# Nanobody edits against a DUF433 protein

A tyrosine in a loop just past a helix marked this site, with hydrophobic side chains and arginines nearby. The target was a DUF433 domain-containing protein from Leptolyngbyaceae, possibly just one domain of it.

Target sequence: MQQFTRIVCDPAVMDGRPCIRGIKGTQIAVSTVLTLMAQGRKTTEIMAAYPQLEPADLTEILAYAAWHVDRIIETPVRPM

Starting nanobody: EVQLVESGGGLVQAGGSLRLSCVASGITISTDALAWYRQPPGNERDWVATIVFDAPDYADSVKGRFTVSRDNAKNTLYLQMNSLEPEDTATYYCWDYTHDIWGQGTLVTVSS

All structures and binding effects here were model predictions, and experiments might show otherwise. Numbering ran sequentially along each chain, not by an antibody scheme. Each variant was built on and compared with the reference, the best design up to that point.

## CDR2 and CDR3 contacts

Under D54Y in the binder's CDR2, the predicted interface became weaker. The aspartate had formed a salt bridge with target R41 and a backbone hydrogen bond to target Q39, whereas tyrosine only grazed them. Binder F53 also lost touch with target L36, so the bulky ring may have unsettled the loop.

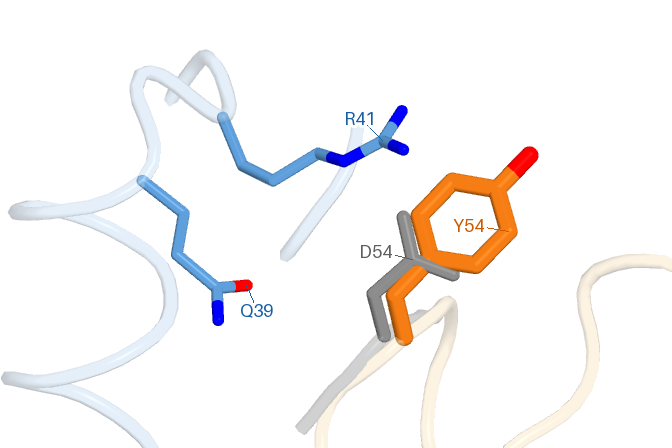
D54Y near target Q39 and R41, with the old side chain gray, the new one orange and target residues blue. In every panel, a dashed line is a polar contact in that particular model; the text counts only contacts that most of the models share.

Y97W in CDR3 disfavored binding in the model. The tyrosine had rested against target Y50. Tryptophan kept that contact, reached target I23, K24, I28 and P51, and added a backbone hydrogen bond to K24. These broader contacts did not explain the decline.

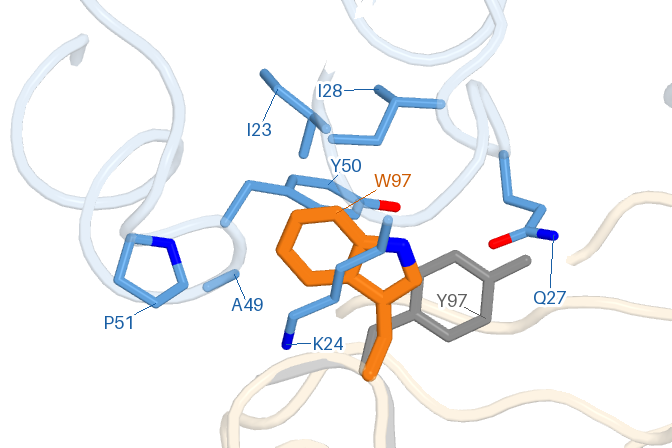
Y97W among target I23, K24, I28, Y50 and P51.

The model suggested that D57R in CDR2 left affinity far lower than before. The aspartate had formed a salt bridge with target R17, and the variant could not be placed reliably on the target. Facing one positive charge with another was a plausible cause.

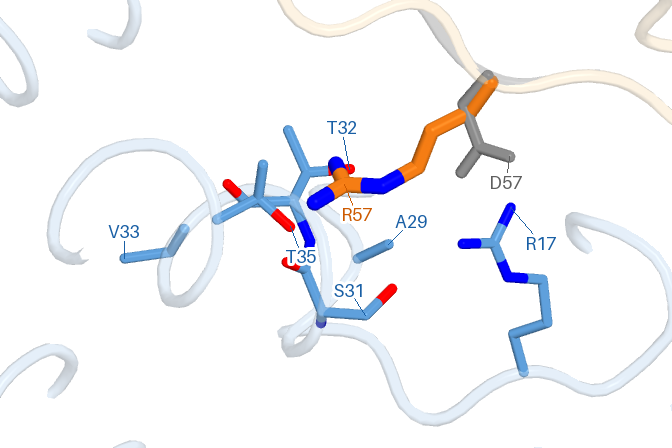
D57R laid onto the reference pose, near target R17, S31 and T32.

Given T98L in CDR3, the binder was expected to bind far worse. Threonine had hydrogen-bonded to the backbone of target A49 while nestling against A49 and P51. With leucine, which is larger and has no hydroxyl, no dependable binding mode emerged. The spot probably suited a small polar side chain.

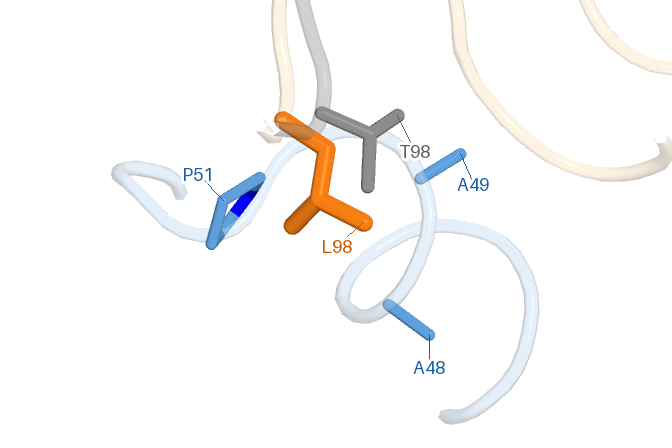
T98L beside target A48, A49 and P51.

## The helical face and the flanking loops

Under F53K in CDR2, the modelled interface became much weaker. The phenylalanine ring had lain against target L36, R41 and E45, and the lysine variant's position was uncertain. Lysine might have paired with E45, but it likely covered L36 poorly and brought a positive charge close to R41.

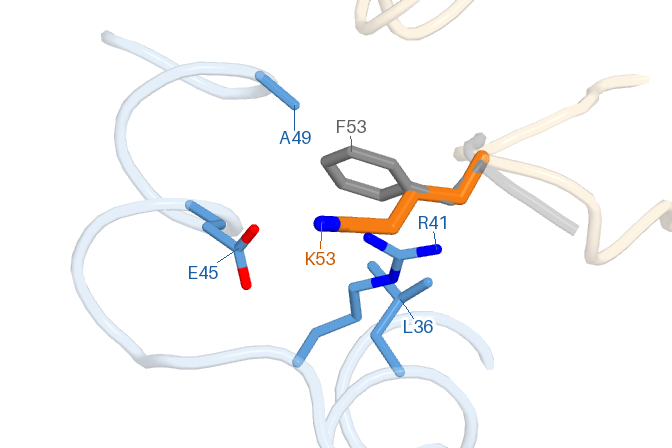
F53K laid onto the reference pose, near target L36, R41 and E45.

A33I in CDR1, together with T98L, strongly disfavored predicted binding. Binder A33 had touched target Y50, and binder T98 had bonded to the target's A49 backbone. The variant yielded no trustworthy complex. Since T98L alone had done the same, the effect of A33I remained unknown.

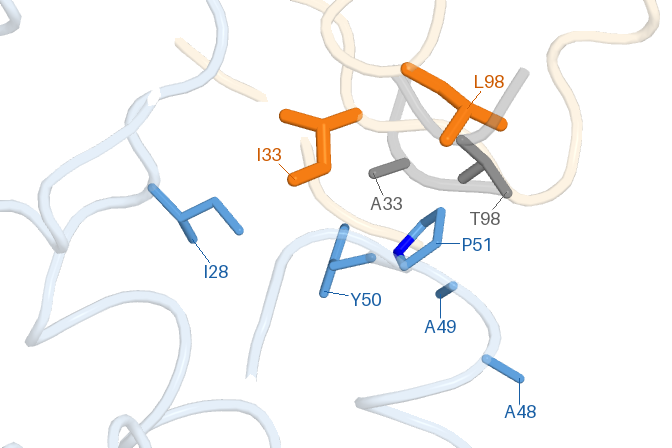
A33I and T98L near target I28, A49, Y50 and P51.

The model put affinity far lower with D57I in CDR2. Isoleucine could not form the salt bridge to target R17, and again no reliable placement was found. A neutral replacement had now fared as poorly as a positive one, suggesting that losing the acid mattered even without repulsion.

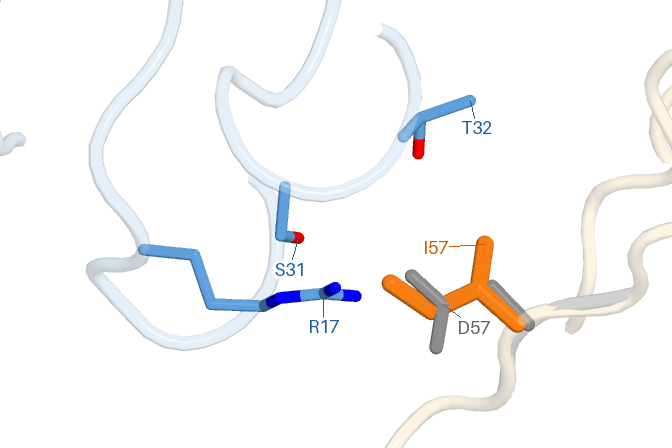
D57I laid onto the reference pose, near target R17, S31 and T32.

With Y58N in CDR2 and Y97Q in CDR3, the binder was predicted to bind better, and this variant became the reference. Binder Y58 had only brushed target R17, while N58 made a backbone hydrogen bond to it. Binder Q97 kept the contact with target Y50 and hydrogen-bonded to the backbone of target Q27. Framework W47 also gained contact with target D15 and R17, although binder K63 came near the like charge of R17. Smaller amides may have fitted these loops better than rings, but neither edit could be credited alone.

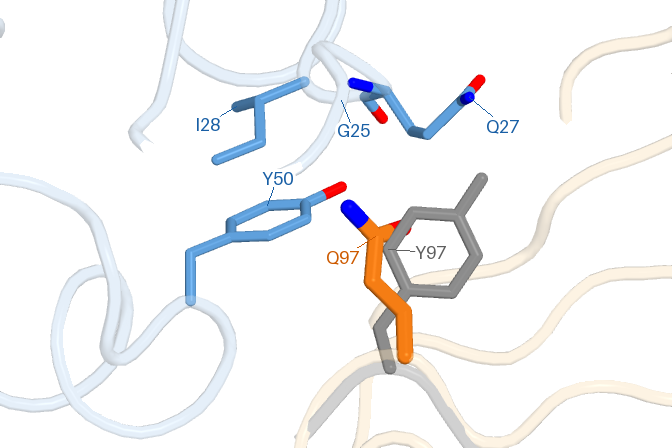
Y97Q near target G25, Q27, I28 and Y50.

## CDR1 and the surroundings of target Y50

Under T28I in CDR1, the computed interface was about as strong as before, and the edit was not kept. Neither threonine nor isoleucine touched the target consistently, so the added hydrophobicity apparently had nothing to act on.

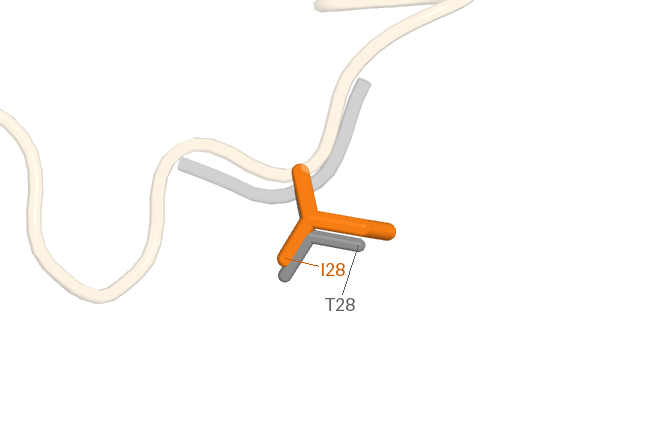
T28I, with no target residue close enough to draw.

T50Y in the binder's CDR2 disfavored binding in the prediction. The threonine had made only glancing contact with target M14 and Y50. The new tyrosine pressed against target T32 and Y50 and hydrogen-bonded to the latter, while binder F53 reached target A49. However, binder V52 lost its contact with target Y50, so the ring may have displaced a better existing fit.

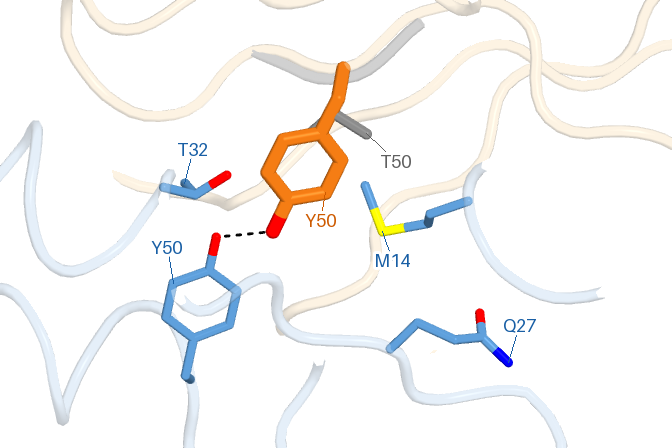
Binder edit T50Y among target M14, Q27, T32 and Y50.

The model suggested that A33M in CDR1 left affinity far below that of the reference. Like alanine, methionine touched target Y50, and it also reached target I28. But binder V52 and Q97 both lost Y50, and binder W95 lost target Q27. The longer side chain probably held its neighbors away from the target.

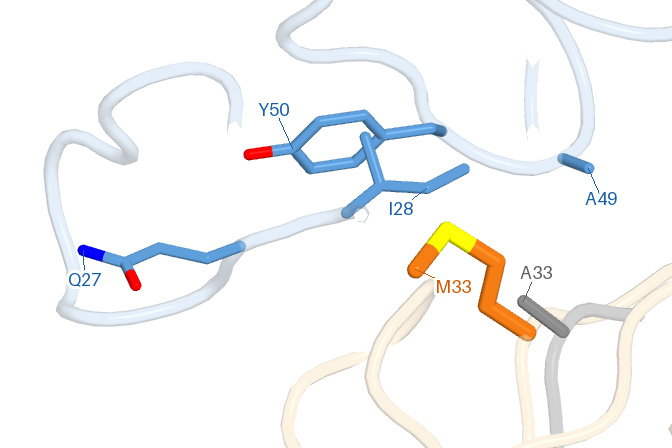
A33M near target Q27, I28, A49 and Y50.

Given V52K and F53Q in CDR2, the binder was expected to bind far worse. The valine had touched target L36 and Y50, and the phenylalanine had also covered L36. The model found no convincing arrangement for the variant. Charged and polar groups likely suited this hydrophobic patch poorly, though their separate effects were unresolved.

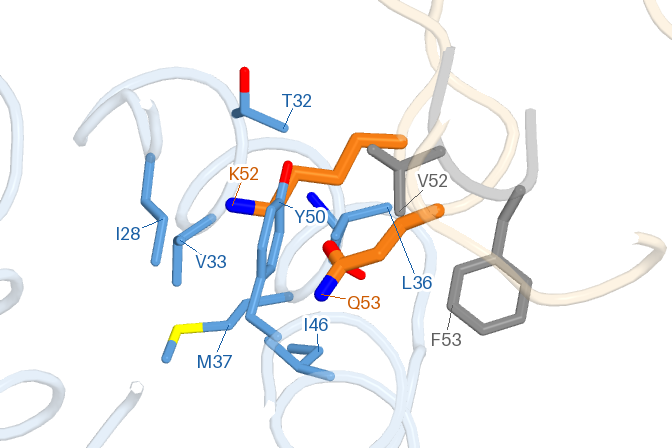
V52K and F53Q laid onto the reference pose, near target I28, L36 and Y50.

## The rim of the interface

Under A55V and A59T in CDR2, the predicted interface was neither clearly stronger nor weaker, and the reference stayed. Binder V55 extended alanine's contact with target L36 to T35. Binder T59 hydrogen-bonded to target D15, which alanine had hardly reached, and binder D60 gained a salt bridge with target R17. Meanwhile, binder D54 lost its bonds to target Q39 and R41, so gains and losses may have cancelled.

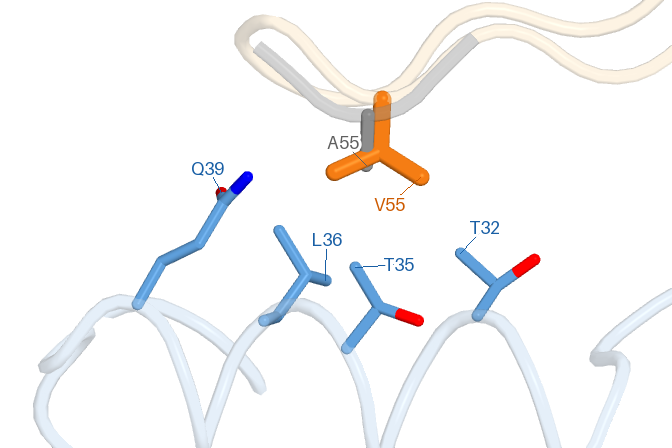
A55V near target T32, T35, L36 and Q39.

F53L with D54E in CDR2 had a roughly neutral influence on computed binding and was not carried forward. Leucine still touched target L36 and R41, but not E45. Glutamate retained the backbone hydrogen bond to target Q39 without the R41 salt bridge. In this pairing, a nonaromatic hydrophobe seemed sufficient at binder position 53, and the bridge seemed dispensable.

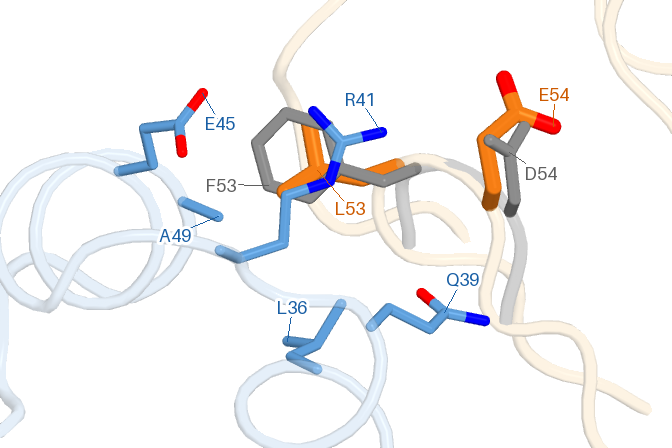
F53L and D54E near target L36, Q39, R41 and E45.

The model suggested that D100L in CDR3 left affinity higher than before, making this the new reference. Aspartate had made no lasting contact, and leucine only skimmed target T26 and Q52. Elsewhere, binder R45 gained a backbone hydrogen bond to target K24, and binder W95 traded contact with target Q27 for a hydrogen bond to the G25 backbone. Binder D60 replaced W47 against target D15. The benefit was probably indirect, perhaps from CDR3 settling differently against the target loop.

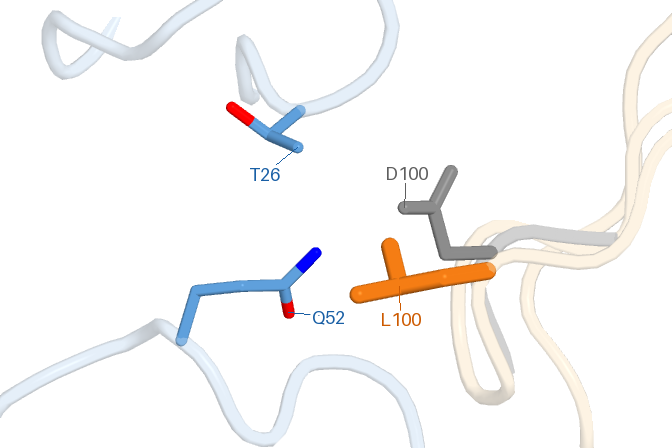
D100L near target T26 and Q52.

With P56L in CDR2, the binder was predicted to bind better, and the edit joined the reference. Neither proline nor leucine held a contact with the target, but neighboring binder A55 now reached target T35. Removing proline's backbone constraint may have let CDR2 approach that helix more closely.

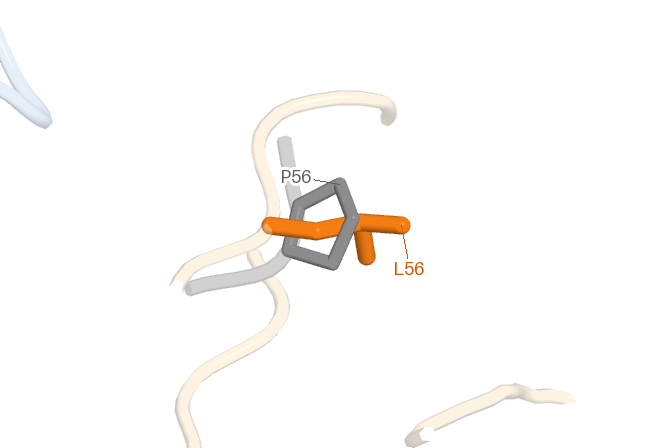
P56L, with no target residue close enough to draw.

## The assembled interface

The best design carried P56L, Y58N, Y97Q and D100L. It was predicted to bind far better than the start, with a confidently modelled interface.

Final nanobody: EVQLVESGGGLVQAGGSLRLSCVASGITISTDALAWYRQPPGNERDWVATIVFDALDNADSVKGRFTVSRDNAKNTLYLQMNSLEPEDTATYYCWDQTHLIWGQGTLVTVSS

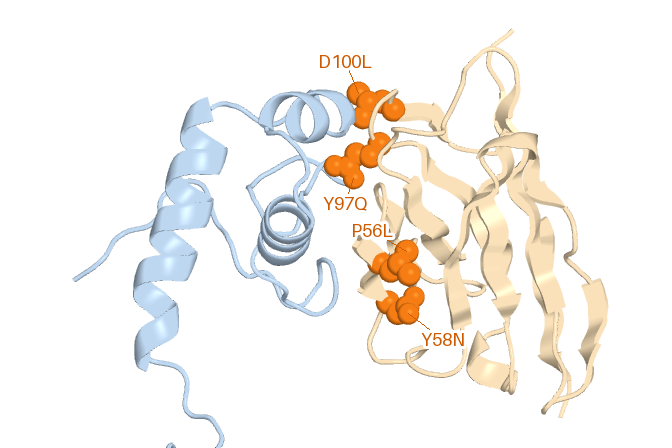
The final complex, with the target pale blue, the binder pale orange and the side chains that differ from the start as orange spheres.

The predictions favored a close fit around target Y50 and L36, supplied by a small residue at binder position 33 and hydrophobic ones at 52 and 53. They favored aspartate at binder 57 opposite target R17, and threonine at binder 98 for the target's A49 backbone. Asparagine at 58 and glutamine at 97 were favored as a pair, with hydrogen bonds to target R17 and the T26–Q27 backbone respectively. Leucines at binder 56 and 100 appeared to help indirectly.

The predictions argued against bulkier side chains at binder 33, 50, 54, 97 and 98, against lysine at 53, and against giving up the acid at 57. Added contacts alone were a poor guide, especially when a larger residue cost its neighbors their hold on target Y50.